# Shaping a nanobody against an MmcQ/YjbR family protein

The target was an MmcQ/YjbR family DNA-binding protein from Micromonosporaceae.

Target sequence: MVSPETVSSIALSLPGAHQSAHFDVTDFRVSNKIFCTLPKPGVMGMRIDVAEQAALISEDPATFSAPDNRYGQSGWTFVELATVDPAQLRELITDAWRRLASKKLQAELDEAAAS

Starting nanobody: QVQLVESGGGLVQPGGSLRLSCAASGFESEGIDPYAMGWFRQAPGQGLEAVAAIFLIIDDTYYADSVKGRFTISRDNSKNTLYLQMNSLRAEDTAVYYCAAVSLESPGGDGLPDYWGQGTLVTVSS

Predicted starting complex, target first:
Amino acid sequence: MVSPETVSSIALSLPGAHQSAHFDVTDFRVSNKIFCTLPKPGVMGMRIDVAEQAALISEDPATFSAPDNRYGQSGWTFVELATVDPAQLRELITDAWRRLASKKLQAELDEAAAS
Amino acid sequence: QVQLVESGGGLVQPGGSLRLSCAASGFESEGIDPYAMGWFRQAPGQGLEAVAAIFLIIDDTYYADSVKGRFTISRDNSKNTLYLQMNSLRAEDTAVYYCAAVSLESPGGDGLPDYWGQGTLVTVSS
Repeated sequence: MVSPETVSSIALSLPGAHQSAHFDVTDFRVSNKIFCTLPKPGVMGMRIDVAEQAALISEDPATFSAPDNRYGQSGWTFVELATVDPAQLRELITDAWRRLASKKLQAELDEAAAS
Repeated sequence: QVQLVESGGGLVQPGGSLRLSCAASGFESEGIDPYAMGWFRQAPGQGLEAVAAIFLIIDDTYYADSVKGRFTISRDNSKNTLYLQMNSLRAEDTAVYYCAAVSLESPGGDGLPDYWGQGTLVTVSS
């Protein structure tokens, strides 16, 4: 349903975002901090608030999962691109970016959305 | 205070095996969670080459094409120790091998990790 190119387009539309990589894994960064990744075909990863992560997994376990380790316990979440709703994904990627972006960058996004 | 210390390098004949170890310390005390750990190598007169990695969040591995089927990366979950088992070694595997790591907060730049060991020399020679 959602392509990796669509993930890239969403991520790179955010102020100050850029694409990089660690080893051979594509990542997306703001202020050189990773807000989402493309770790393998058909899957993306990002940190989601722990309460929201739990709700998403409970409501749609085919789409949302977490690793069984401390990263999953802290909110790292895997998203199946074949089944995720694109509008929902855009909101989640934006929230992950907002958690790391400076207030100036957040204001840039908010001003663009108001116009 | 984050330290990566490699060991296990040495001289080996073609077709031989070596196991490299990387002892990691200081991540927990610095409040840093490594996202990935792996091995780079640099042969004389060559650039750095990513050899193998473990992606700790997804519990998955990467191998360069030049080492697939011959090298195996692993980690002891109860210890902060990363391993590289190198089998069927060839002369072209001669290099300094570096342990490296990234975190989500400090992933590095230009394709290179932020955290590095000092390296251990592997020489494959008859």

The target's site combined strand residues His22, Arg29, Ile34, Trp76 and Phe78 with Phe23 in a loop and Tyr71 in a helix. The nanobody met it mainly through its three binding loops, CDR1, CDR2 and CDR3. Numbering is sequential along each chain, not by an antibody scheme. Nothing was measured: every structure and outcome here was a computed prediction.

## Across the three loops

The first candidate combined Asp33Glu and Pro34Ile in CDR1, Ile58Thr in CDR2 and Pro107Ser in CDR3, and ranked far higher than the start. The longer acid at position 33 exchanged a salt bridge with target Arg70 for one with Arg47, while position 34 kept its backbone hydrogen bond to target Tyr71. Thr58 and Ser107 packed less widely than their predecessors, retaining target Phe78 and Arg29 respectively. No replacement could be credited alone, and all four were carried forward as the current lead.

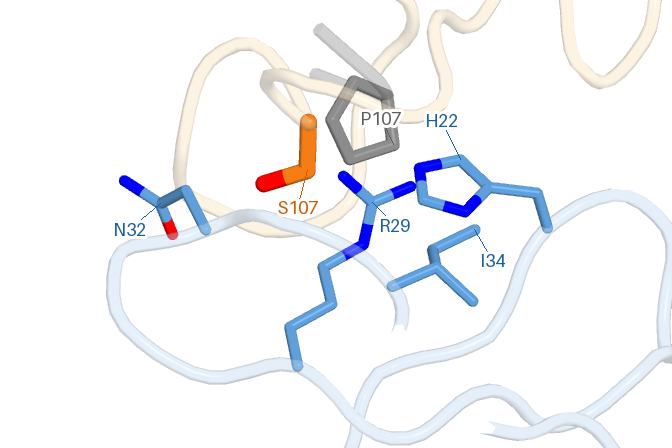
Pro107Ser is shown near target Arg29, Asn32 and Ile34, with the old side chain gray, the new one orange and target residues blue. The close-ups each come from a single predicted structure, whose polar contacts are dashed; the description keeps to bonds found in a majority of the models.

Leu112Asn, in CDR3, made predicted binding much weaker. Leucine had only grazed target His22, and asparagine found no lasting partner. So small a loss did not explain the drop.

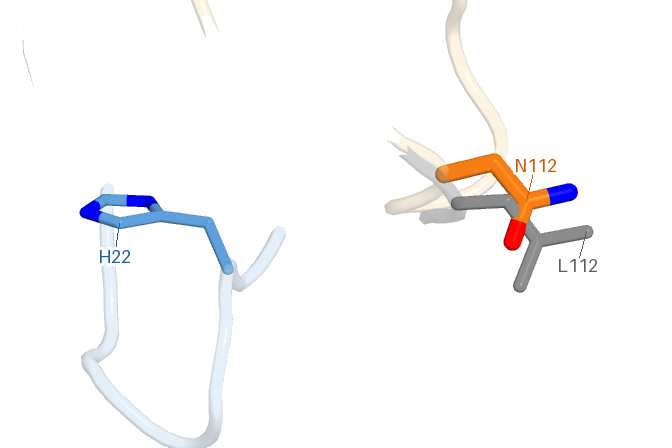
Leu112Asn is shown with target His22.

Ala53Gly and Tyr62Leu in CDR2, with Ser103Gln and Leu104Asp in CDR3, ranked far lower than the current lead. The complex could not be modelled reliably, so its contacts were unknown. Binder Ala53 and Tyr62 had rested against target Phe23, and Leu104 against target Ile34 and Trp76, a nonpolar patch probably ill suited to aspartate.

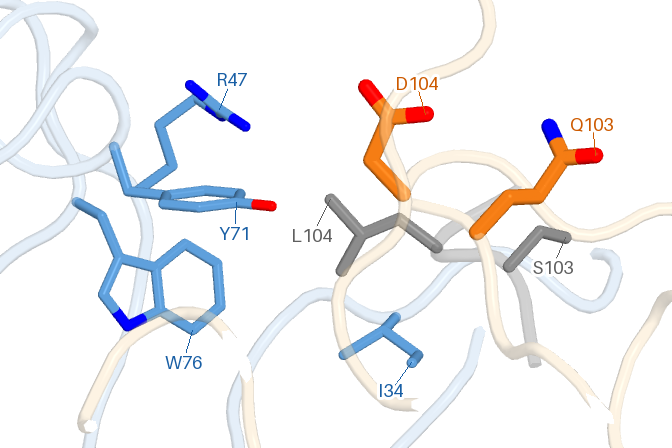
Leu104Asp and Ser103Gln are shown with target Ile34, Tyr71 and Trp76.

Val102Thr, Leu104Phe, Glu105Asp and Gly109Tyr, all in CDR3, were together expected to hurt greatly. Thr102 still met target His22, and Phe104 kept leucine's contacts while adding target Tyr71. Binder Ala36 lost target Phe23, but the contacts identified no single cause.

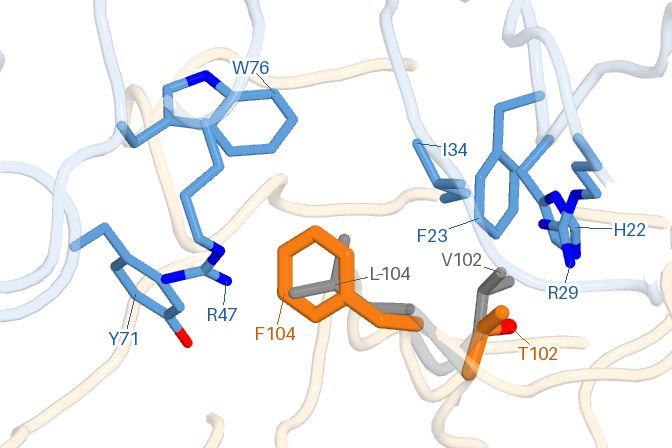
Leu104Phe and Val102Thr appear with target His22, Ile34, Tyr71 and Trp76.

A candidate carrying Phe55Pro and Ile57Tyr in CDR2, plus Ser103Lys and Leu112Tyr in CDR3, was predicted to bind far more weakly. Its placement was uncertain. Proline removed a ring that had covered target Phe23 and Val25, and tyrosine may have crowded the space isoleucine occupied against target Tyr71, Trp76 and Phe78.

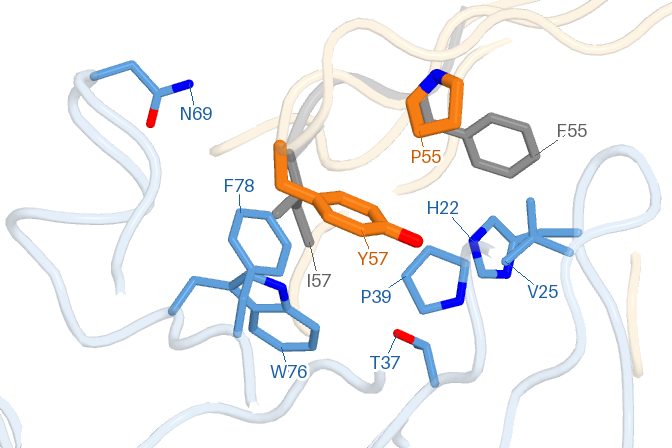
Ile57Tyr and Phe55Pro appear with target Val25, Trp76 and Phe78.

## The aromatic patches around target His22 and Trp76

Val102Ala, alone in CDR3, ranked far lower. Alanine still touched target His22, but binder Tyr35 traded target Thr37 for His22, and framework Ala50 lost target Phe23. Removing two methyl groups apparently disturbed the surrounding packing.

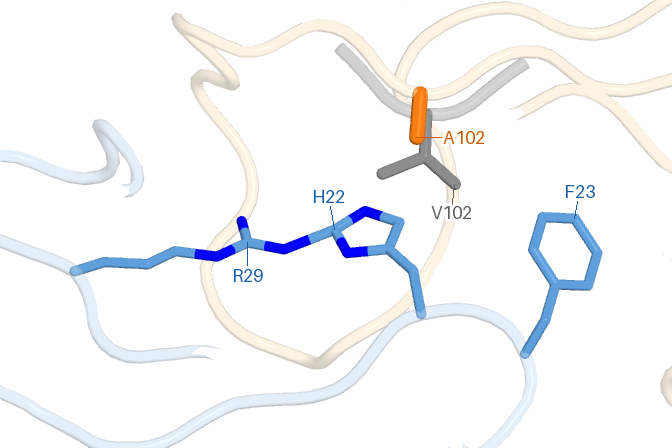
Val102Ala is drawn with target His22, Phe23 and Arg29.

Predicted binding was much weaker with Ala36Asp in CDR1, Phe55Leu and Tyr62Asn in CDR2, and Gly111Ser in CDR3. No dependable arrangement emerged. The first three positions had all enclosed target Phe23, so adding a charge and removing two rings plausibly spoiled that pocket.

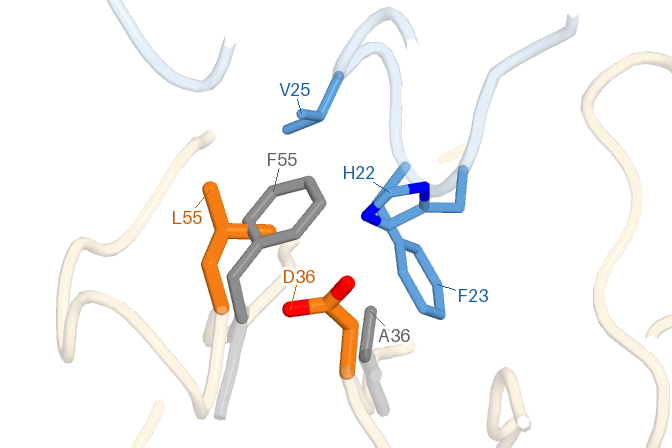
Phe55Leu and Ala36Asp are drawn with target His22, Phe23 and Val25.

Ile57Thr, in CDR2, was expected to hurt badly. Threonine retained target Tyr71 and Trp76 but lost Phe78 and the backbone hydrogen bond to target Asn69. A new salt bridge from binder Glu28 to target Arg70 did not compensate, suggesting that isoleucine's size and nonpolar shape suited the aromatic cluster.

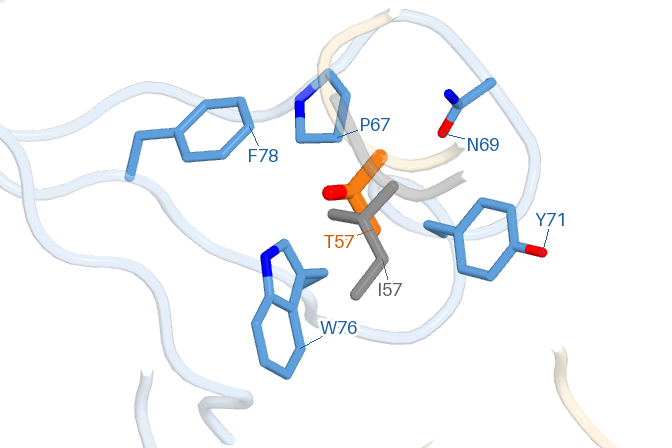
Ile57Thr is shown with target Asn69, Tyr71, Trp76 and Phe78.

With Val102Thr by itself, the nanobody was predicted to bind much more weakly. Contact with target His22 persisted, and binder Tyr35 and Gly111 even gained hydrogen bonds to target Thr37 and Ser20. The contacts did not explain the result, but threonine closely matches valine's shape, making its polar hydroxyl a likely cause.

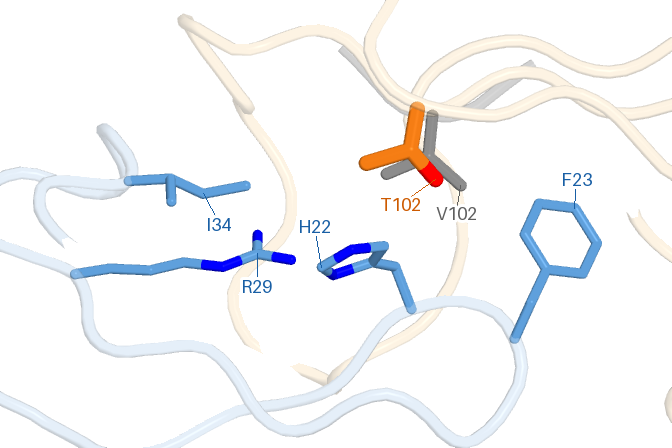
Val102Thr is shown with target His22, Phe23 and Arg29.

Phe55Tyr and Leu56Ile in CDR2, joined by Leu104Val and Ser106Asp in CDR3, ranked far lower. This candidate could not be placed with confidence. Positions 55, 56 and 104 had lain against target Phe23, Tyr71 and Trp76 respectively, so several modest changes of shape may have added up.

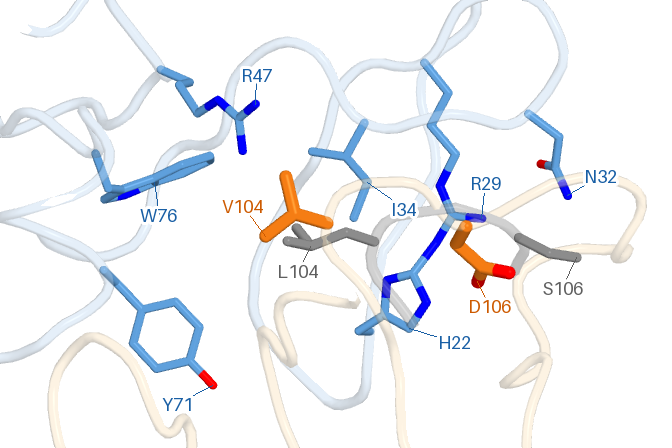
Leu104Val and Ser106Asp appear with target Arg29, Asn32, Ile34 and Trp76.

Val102Asn left predicted binding far weaker. Asparagine only brushed target His22 and Phe23, while binder Tyr35, Ala36 and Leu104 lost their packing against target Thr37, Phe23 and Ile34. Together with alanine and threonine, this suggested that position 102 needed both bulk and nonpolar character.

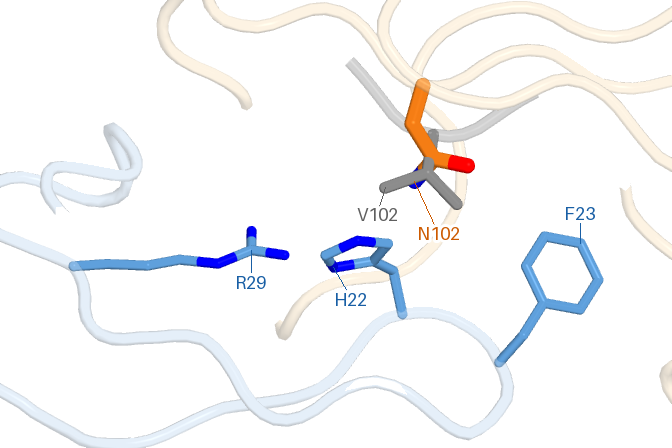
Val102Asn appears with target His22, Phe23 and Arg29.

## The CDR2 face and its neighbors

Asp60Tyr and Tyr62Arg in CDR2, with Ser106Asp and Ser107Gly in CDR3, ranked about level with the current lead and were not kept. Tyr60 replaced a salt bridge to target Lys40 with a hydrogen bond and packing. Arg62 lost target Asp24 but stayed against Phe23 and bonded to its backbone. Position 106 switched its backbone bond from target Arg29 to Asn32, while Gly107 loosened contact with Arg29. Gains and losses may have cancelled.

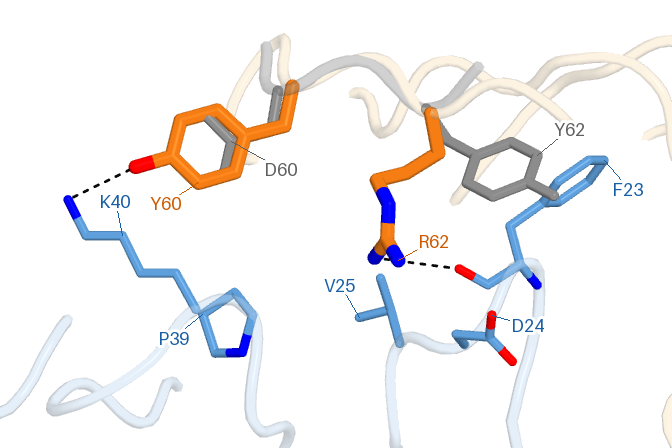
Tyr62Arg and Asp60Tyr are drawn with target Phe23, Asp24 and Lys40.

Ile57Arg, in CDR2, was predicted to weaken binding sharply. Its contacts could not be established. As with threonine and tyrosine, the likely difficulty was losing isoleucine's fit against target Tyr71, Trp76 and Phe78, here to a long, charged side chain.

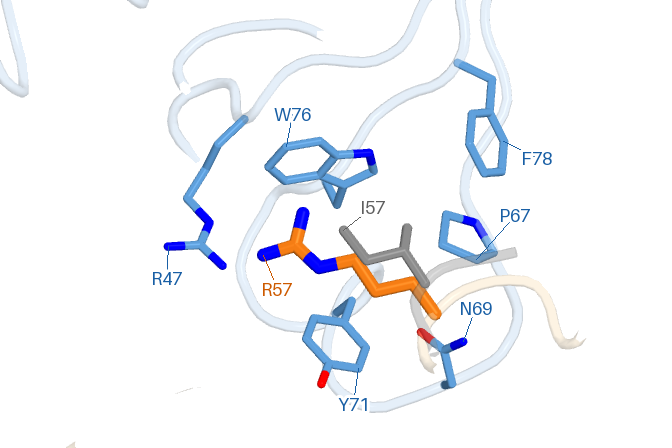
Ile57Arg is laid onto the earlier design's pose, with target Tyr71, Trp76 and Phe78.

The combination of Gly38Tyr in CDR1, Ala53Met in CDR2, and Leu104Ser and Gly111Leu in CDR3 ranked far lower. The nanobody shifted: Tyr38 and Met53 met target Phe23, while binder Ala36 and Phe40 lost it, as though the pocket were overfilled. Ser104 also gave up leucine's backbone bond to target Ile34 and its packing there and against Trp76.

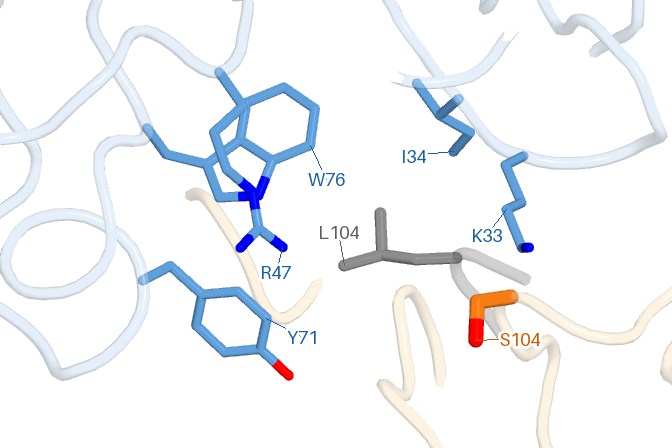
Leu104Ser is drawn with target Lys33, Ile34 and Trp76.

## Polar edges and backbone contacts

Ser103Glu, in CDR3, was expected to hurt. Serine had made a backbone hydrogen bond to target Arg29, whereas glutamate hardly reached that residue. An opposite charge nearby did not produce a salt bridge.

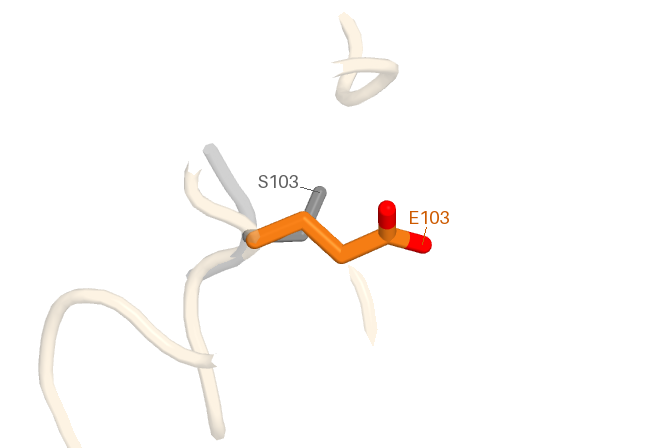
Ser103Glu is shown with no target residue close enough to draw.

Glu105Asp, alone in CDR3, was predicted to bind more tightly and became the current lead. Both acids only skimmed target Ser31, Asn32 and Lys33, and the shorter one dropped a faint contact with target Arg29, leaving the gain unexplained. Its earlier companions, which included Val102Thr, had probably masked the benefit.

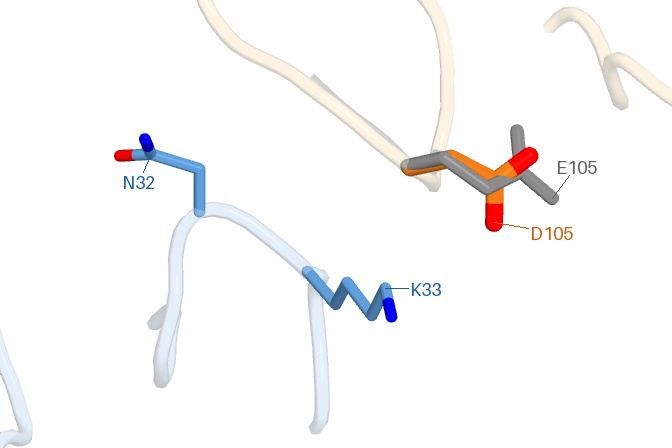
Glu105Asp is shown with target Asn32 and Lys33.

Ile34Gly, in the binder's CDR1, ranked far below the current lead. Isoleucine had made a backbone hydrogen bond to target Tyr71, but the glycine variant gave no trustworthy complex. Since the original proline also supported that bond, glycine may have left the loop too flexible.

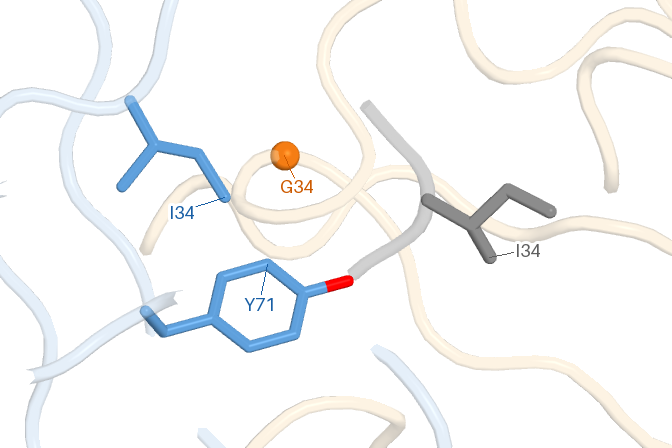
Binder Ile34Gly is laid onto the earlier design's pose, with target Ile34 and Tyr71.

## The whole interface

The best design carried Asp33Glu, Pro34Ile, Ile58Thr, Glu105Asp and Pro107Ser. It ranked far higher than the start, and its interface was predicted with confidence.

Final sequence: QVQLVESGGGLVQPGGSLRLSCAASGFESEGIEIYAMGWFRQAPGQGLEAVAAIFLITDDTYYADSVKGRFTISRDNSKNTLYLQMNSLRAEDTAVYYCAAVSLDSSGGDGLPDYWGQGTLVTVSS

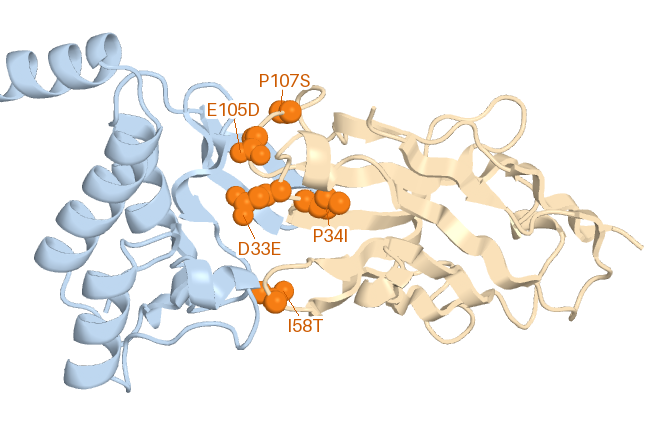
The final complex is shown with the target pale blue, the binder pale orange and side chains that differ from the start as orange spheres.

The predictions favored branched, nonpolar side chains at binder Ile57, against target Tyr71, Trp76 and Phe78, and at Val102, against target His22. They also favored Leu104 against target Ile34 and Trp76, and a pocket for target Phe23 built from small binder residues (Ala36, Ala50, Ala53) and aromatic ones (Phe40, Phe55, Tyr62), though that evidence came only from contacts and combined replacements.

Around this core, the preferred design used Glu33 and Asp60 for salt bridges to target Arg47 and Lys40, serine at 103 for a backbone bond to target Arg29, and the shorter acid at 105. Binder positions 60, 62, 106 and 107 tolerated one joint change. The predictions argued against smaller or polar residues at 57 and 102, glutamate at 103, glycine at binder position 34 and, less certainly, added charge or bulk at the small residues lining the pocket for target Phe23.